Student: The target is UPF0102 protein E5333_01665 from Muribaculaceae, or possibly one domain of it: MARHNTLGKIGEDAACSYLAAKGYAIMERNARVGHLEIDIVAMVGPRLVCAEVKTRTAGAGFSGIEGITKAKIKSLVRAADAYVKSRNLPFEVQFDILLVSANDDGDIIEIEHIPDAFYPPF

The starting design is a 92-residue minibinder: MSEILKRLLKQFDLLVDLLLERFKDDPDVQKYVSEAAKKAQELVKKLEKSKDKDEDDKKTRSTIAKYMHLLFQLYIEQEKERRRRRRRRRRR

In silico complex, binder last:
């Protein structure tokens, strides 16, 4: 339980640094809208980016993209919709996925960034 | 300046324009946002004269990102205030 919490935080820190290096402006981390959460809210160009971070131990046996279920996609879309509406934001929303691989010691091995990973169903 | 900083400045300018237009009737917002824009311009001019451009570019990017964060939060807070004022008028 606590070990997973620490690895997740390391992965999110790395994801934020990665995005900043690509010119994203980080606006909020772990944004809450009711019971919904968005790992990273950022901006790139005219778009508001809602990013999901998946951190795993290297050699886990899945591709990172296979770990993103349809249910998780729907949850993130609902979170982004609620975030934008509750704040009356005028920006087009982009959804990004960051797949962070770490070794057993918590060192970051690789970050795979999938920008504009899906369109919301609405 | 770096391509990353150029992109951040474009984003910053969009946010500035949004705030100035959305809250054009609020002189405190107008002043605050205009001052942030002026400070950003001063940072860019200082960078152009810098001897250690790579390091100063990184510092400038960090500062512009902080300004963007503050302006983003200002937008959210001012939108909340507009909604509260509209609700109070309707309840009468």
């Amino acid at each position: 339980m606590a070990r997973h919490n620490t690895l997740g935080k390391i992965g999110e820190d790395a994801a934020c640094s990665y995005l900043a290096a690509k010119g994203y402006a980080i606006m909020e981390r772990n944004a809450r809208v009711g019971h919904l959460e968005i790992d990273i809210v950022a901006m790139v160009g005219p778009r508001l980016v809602c990013a999901e971070v998946k951190t795993r131990t290297a050699g886990a046996g899945f591709s990172g993209i296979e770990g993103i279920t349809k249910a998780k996609i729907k949850s993130l879309v609902r979170a982004a919709d609620a975030y934008v509406k509750s704040r009356n934001l005028p920006f087009e929303v982009q959804f990004d996925i960051l797949l962070v691989s770490a070794n057993d010691d918590g060192d970051i091995i690789e970050i795979e960034h999938i920008p504009d990973a899906f369109y919301p169903p609405f | 300046m770096s391509e990353i900083l150029k992109r951040l400045l474009k984003q910053f300018d969009l946010l500035v324009d949004l705030l100035l237009e959305r809250f054009k009737d609020d002189p405190d917002v107008q002043k605050y946002v205009s001052e942030a824009a002026k400070k950003a311009q001063e940072l860019v001019k200082k960078l152009e004269k810098s001897k250690d451009k790579d390091e100063d570019d990184k510092k400038t990017r960090s500062t512009i990102a902080k300004y963007m964060h503050l302006l983003f939060q200002l937008y959210i807070e001012q939108e909340k205030e507009r909604r509260r004022r509209r609700r109070r008028r309707r309840r009468r």

Where do they meet?

Tutor: Binder helices 1 and 3 lie against a largely nonpolar patch that includes the target's Ala25, Met27, Met43 and Leu48, bordered by loops at Gly23, Gly45 to Pro46, and Asn88 to Phe91. Every structure and binding effect here is computed, not measured.

Student: In the binder, Gln11 hydrogen-bonds to the backbone of target Gly23 and rests against Val44 and Gly45. What does Gln11Glu do?

Tutor: The modelled interface deteriorates, and the binder has no reliable placement. A negative charge may be poorly tolerated so close to backbone carbonyl oxygens.

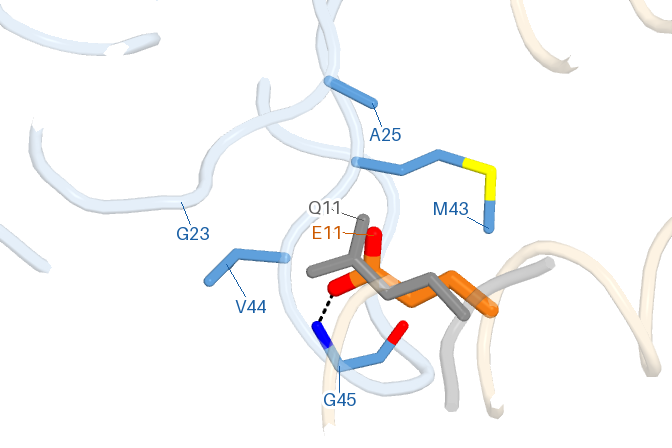
Gln11Glu near Gly23, Val44 and Gly45, with the old side chain gray, the new one orange and target residues blue. Throughout, dashed lines are the polar contacts of just the one model drawn; the discussion ignores those that don't recur across predictions.

Student: What about Arg7Thr, Asp52Asn and Arg83Gln together? Arg7 grazes target Lys22, Asp52 sits in a loop without lasting target contact, and Arg83 hydrogen-bonds to the backbone of target Lys85 and Ser86.

Tutor: The calculation favors this variant, which becomes the best design so far. Thr7 brushes target Gly45, Gln83 brushes Ser86, and Asn52 stays uninvolved. The binder's Gln11 and Gln73 gain hydrogen bonds to the backbone of target Gly45 and Met27, respectively. Removing arginines near target lysines may ease repulsion, but no single mutation can take the credit.

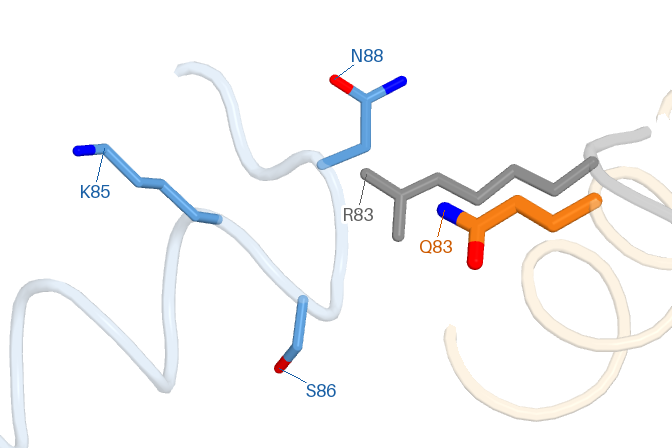
Arg83Gln beside target Lys85, Ser86 and Asn88.

Student: Suppose we add Gln11Phe, Met68Val and Arg82Ser. Gln11 now lies against target Met43, Gly45 and Pro46, Met68 covers Ala25 and Met43, and Arg82 just reaches Asn88.

Tutor: Binding is predicted to weaken sharply, with no trustworthy arrangement of the chains. A rigid ring at 11 could crowd the target loop, and valine is a poor helix former, but these effects cannot be separated.

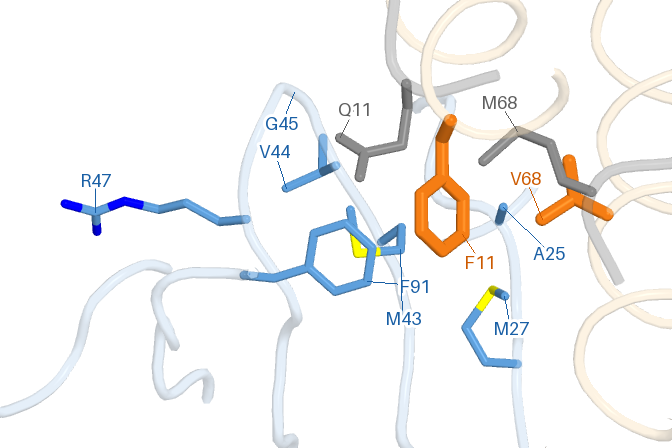
Gln11Phe and Met68Val facing target Ala25, Met27, Met43, Val44 and Gly45.

Student: How do Leu8Gly and Glu79Asp fare? Leu8 lightly touches target Gly23 and Ala25, while Glu79 skims Arg87 and Asn88.

Tutor: The pair is far inferior by the score, and its placement is uncertain. Glycine removes the nonpolar side chain at 8 and could loosen helix 1, though the aspartate may contribute too.

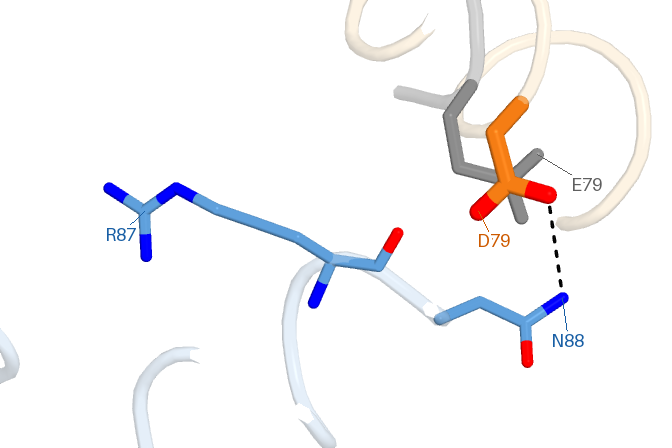
Glu79Asp near target Arg87 and Asn88.

Student: And Glu79Asp alone, with that same light starting contact?

Tutor: It is disfavored by the calculation, though less severely, so Glu79 stays. Asp79 packs against target Asn88 and hydrogen-bonds to it, so the contacts do not explain the loss. The comparison suggests that Leu8Gly adds damage of its own.

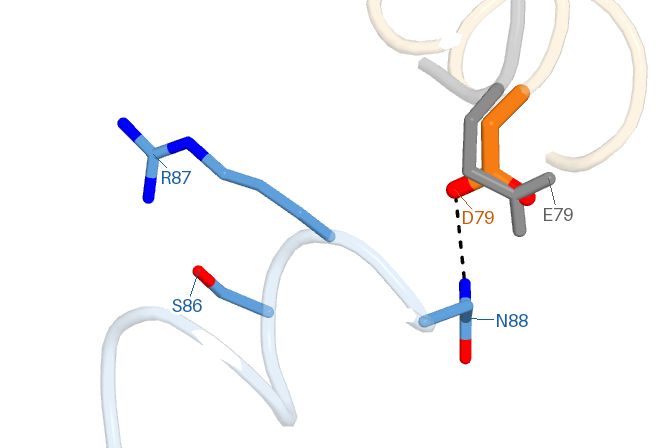
Glu79Asp alongside target Ser86, Arg87 and Asn88.

Student: Ile4 sits on target Gly23, and Met68 on Ala25 and Met43. What happens with Ile4Ala and Met68Glu?

Tutor: The modelled interface improves, and both mutations carry forward. Ala4 lightly meets target Ala21 through Gly23, Glu68 lies across Ala25 and Met27, and binder Leu8 settles onto Ala25. Binder Gln73 and Tyr75 lose hydrogen bonds to the backbone of target Met27 and Arg87. A smaller residue at 4 might seat the helix better, but either mutation could be responsible.

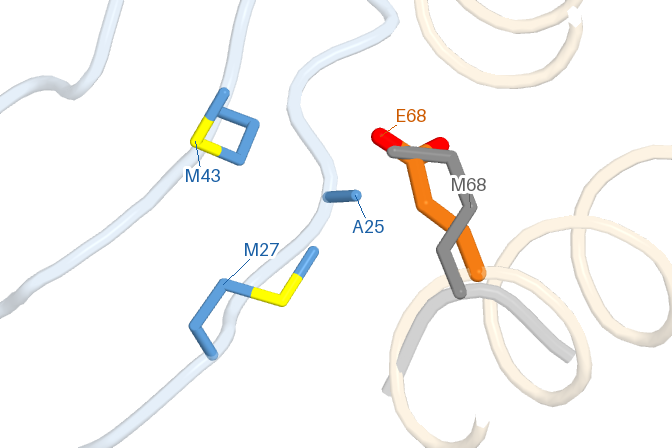
Met68Glu beside target Ala25, Met27 and Met43.

Student: Leu18 contacts target Pro90 and Phe91. What does Leu18Val do?

Tutor: It is predicted to strengthen binding and joins the best design so far. Val18 keeps only Pro90, but binder Leu14 gains target Phe91, Leu15 gains Met43, and Gln11 hydrogen-bonds to the Gly23 backbone. The shorter side chain probably lets its neighbors fit more closely.

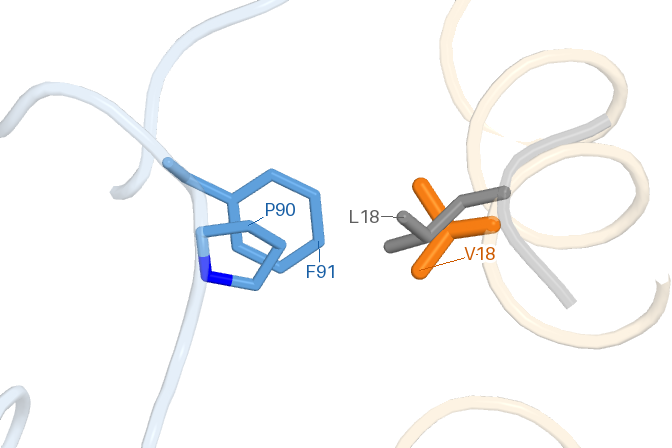
Leu18Val next to target Pro90 and Phe91.

Student: Consider Leu14Asp with Phe72Ile. Leu14 rests on target Pro46 and Phe91, and Phe72 nestles among Met27, Met43, Leu48 and Leu89.

Tutor: The calculation strongly disfavors them and finds no dependable binding mode. Aspartate brings charge to a nonpolar surface, and isoleucine lacks the ring's reach. Either could be costly.

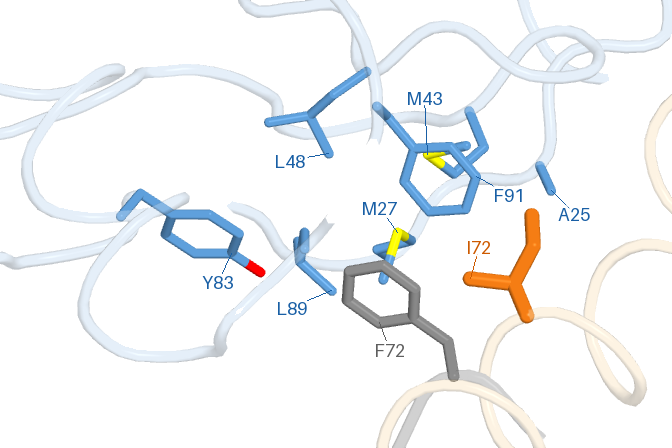
Phe72Ile amid target Met27, Met43, Leu48 and Leu89.

Student: What if Leu14Trp alone changes that contact with target Pro46 and Phe91?

Tutor: The modelled interface deteriorates greatly. Trp14 keeps both partners, but binder Leu8 loses target Ala25, Leu15 loses Met43, and Gln11 trades its backbone hydrogen bond at Gly23 for one at Val44. The bulky ring seems to displace helix 1, so being hydrophobic is not enough.

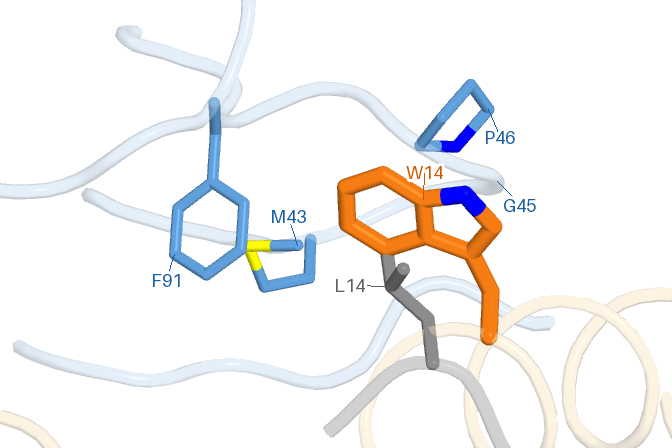
Leu14Trp by target Pro46 and Phe91.

Student: Val18 leans on target Pro90. How about Val18Thr?

Tutor: A large weakening of binding is predicted. Thr18 only grazes target Pro90 and Phe91, and binder Leu8 loses Gly23. Threonine has nearly valine's shape but replaces a methyl with a hydroxyl, which suggests this spot needs nonpolar character.

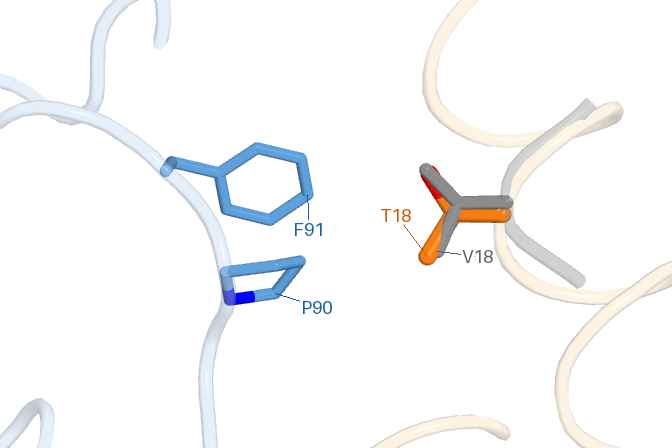
Val18Thr facing target Pro90 and Phe91.

Student: Ala4 now contacts target Lys22. What comes of Ala4Glu?

Tutor: That variant is inferior by the score. Glu4 touches target Lys22 and Gly23, but no salt bridge appears, and binder Thr7 and Gln11 lose their packing and hydrogen bond, respectively, at Gly23. The longer side chain may nudge the helix away.

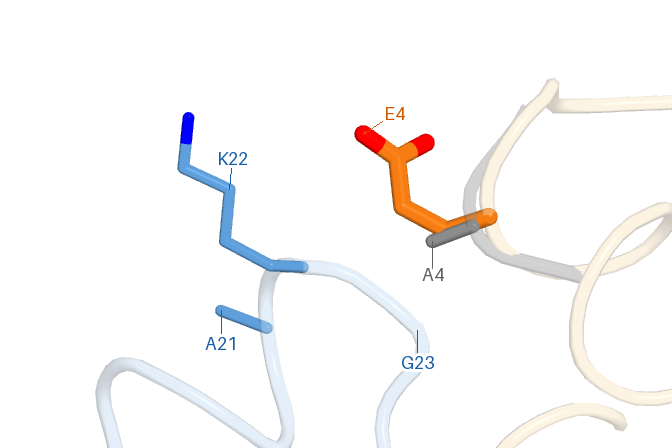
Ala4Glu near target Ala21, Lys22 and Gly23.

Student: His69 hydrogen-bonds to the backbone of target Met27. What about His69Lys?

Tutor: It is favored by the calculation, so the best design so far takes Lys69. The lysine packs against target Met27 without that hydrogen bond. Its flexible carbon chain may suit the methionine, and lysine is also the better helix former.

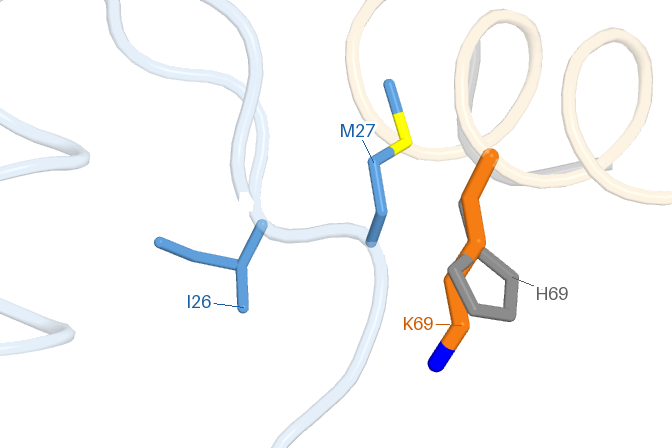
His69Lys beside target Ile26 and Met27.

Student: Returning to Ala4, still against target Lys22, how does Ala4Gln fare?

Tutor: Predicted binding weakens. Gln4 meets target Lys22 and Gly23, and binder Thr7 and Gln11 lose the same Gly23 contacts as with glutamate. Since neutral and charged replacements behave alike, size is the likelier problem.

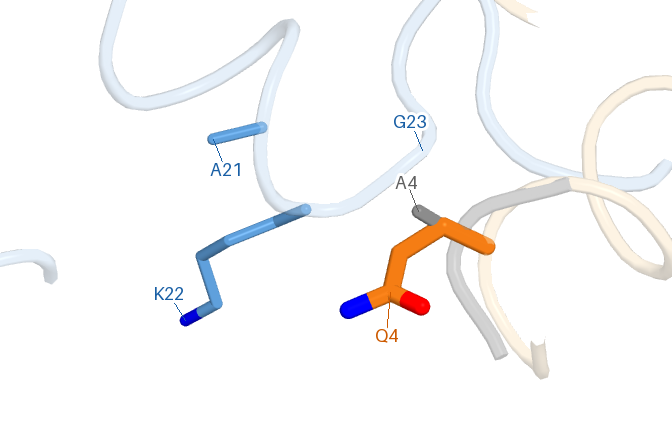
Ala4Gln near target Ala21, Lys22 and Gly23.

Student: Take Leu8Ala, Leu14Phe and Glu68Asp together. Leu8 covers target Gly23 and Ala25, Leu14 covers Pro46 and Phe91, and Glu68 touches Ala25.

Tutor: This combination is heavily disfavored by the calculation. Ala8 and Asp68 make no lasting target contact. Phe14 leaves target Pro46 for Met27, Met43, Leu48, Leu89 and Phe91, the patch binder Phe72 uses. That suggests a shifted binder, though no one mutation can be blamed.

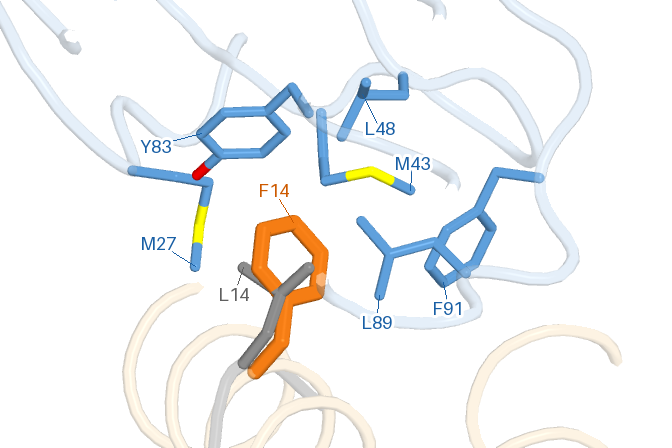
Leu14Phe among target Met27, Met43, Leu48, Leu89 and Phe91, with the old binder laid onto the new pose.

Student: What do Phe72Leu and Gln83Tyr do? Phe72 still sits among target Met27, Met43, Leu48 and Leu89, while Gln83 just reaches Asn88.

Tutor: They are much inferior by the score, leaving the binder's position in doubt. Leucine probably underfills the space the ring occupies. That fits the isoleucine variant too, but both include another mutation.

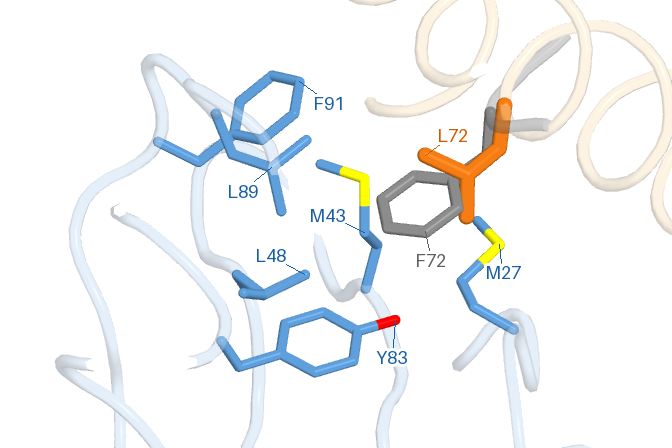
Phe72Leu amid target Met27, Met43, Leu48 and Leu89, with the variant laid onto the earlier design's pose.

Student: Gln11 now hydrogen-bonds to the backbone of target Gly23, Met43 and Gly45, and packs along Met43 to Gly45. What happens with Gln11Gly?

Tutor: The modelled interface improves, and Gly11 is kept. It merely brushes target Gly45, and binder Leu15 loses Met43, but Thr7 gains Val44, Glu68 gains Met27, and Phe72 gains Phe91. Making room for the target loop appears to be worth more than the hydrogen bonds, which also fits the poor results with glutamate and phenylalanine.

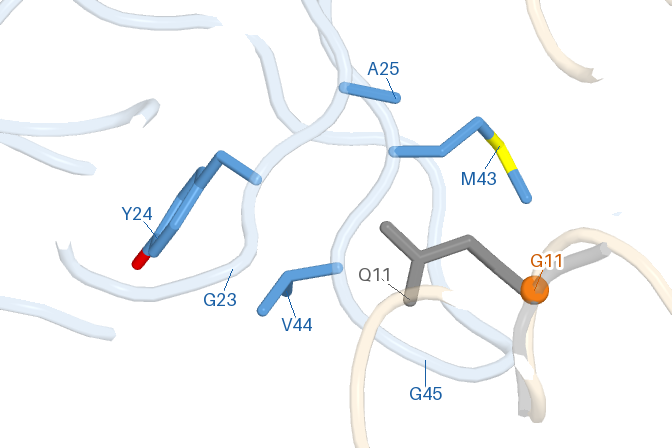
Gln11Gly near target Gly23, Met43, Val44 and Gly45.

Student: And Glu68Leu, Gln78Ala and Gln83Arg? Glu68 lies on target Ala25 and Met27, Gln78 has no persistent contact, and Gln83 skims Asn88.

Tutor: Predicted binding is essentially unchanged, so these are not adopted. Leu68 keeps the same partners, Ala78 stays uninvolved, and Arg83 hydrogen-bonds to the backbone of target Ser86. Binder Thr7 loses target Gly23, and Val18 loses Pro90. These positions may be tolerant, or gains and losses may cancel.

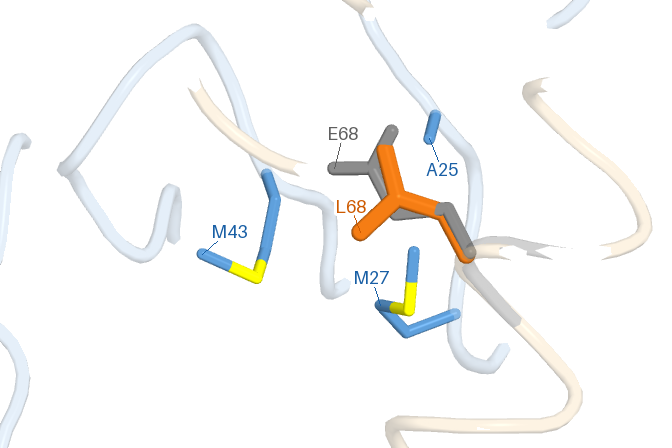
Glu68Leu beside target Ala25, Met27 and Met43.

Student: Which design comes out best overall?

Tutor: The one carrying Ile4Ala, Arg7Thr, Gln11Gly, Leu18Val, Asp52Asn, Met68Glu, His69Lys and Arg83Gln. It is far superior to the start by the score, and its interface is predicted with confidence.

Its sequence is: MSEALKTLLKGFDLLVDVLLERFKDDPDVQKYVSEAAKKAQELVKKLEKSKNKDEDDKKTRSTIAKYEKLLFQLYIEQEKERQRRRRRRRRR

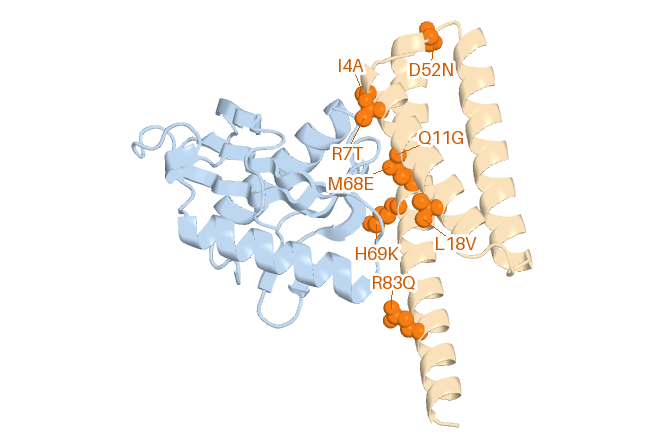
The final complex, with the target pale blue, the binder pale orange and side chains that differ from the start as orange spheres.

Student: So what does this target want from a binder?

Tutor: The predictions favor a close nonpolar fit. On helix 3, Phe72 occupies the target's patch of Met27, Met43, Leu48, Leu89 and Phe91, and its ring appears worth keeping. Beside it, long side chains suit positions 68 and 69, with glutamate or leucine plausible at 68 and lysine preferred to histidine at 69. Tyr75 and Glu79 hydrogen-bond to target Asn88, and Ile76 rests on Arg87, although 75 and 76 are never varied.

On helix 1, the predictions favor leucine at 8 over target Gly23 and Ala25, leucine at 14 against Pro46 and Phe91, and a compact nonpolar valine at 18 on Pro90. Small residues do best where the helix passes close to the target, with alanine at 4 and glycine at 11.

They argue against longer polar residues at 4, negative charge at 11, large rings at 14, a hydroxyl at 18 and aspartate at 79, and, less certainly, against shrinking 8 or 72. Here a hydrogen bond can be worth giving up when the surrounding side chains pack better without it.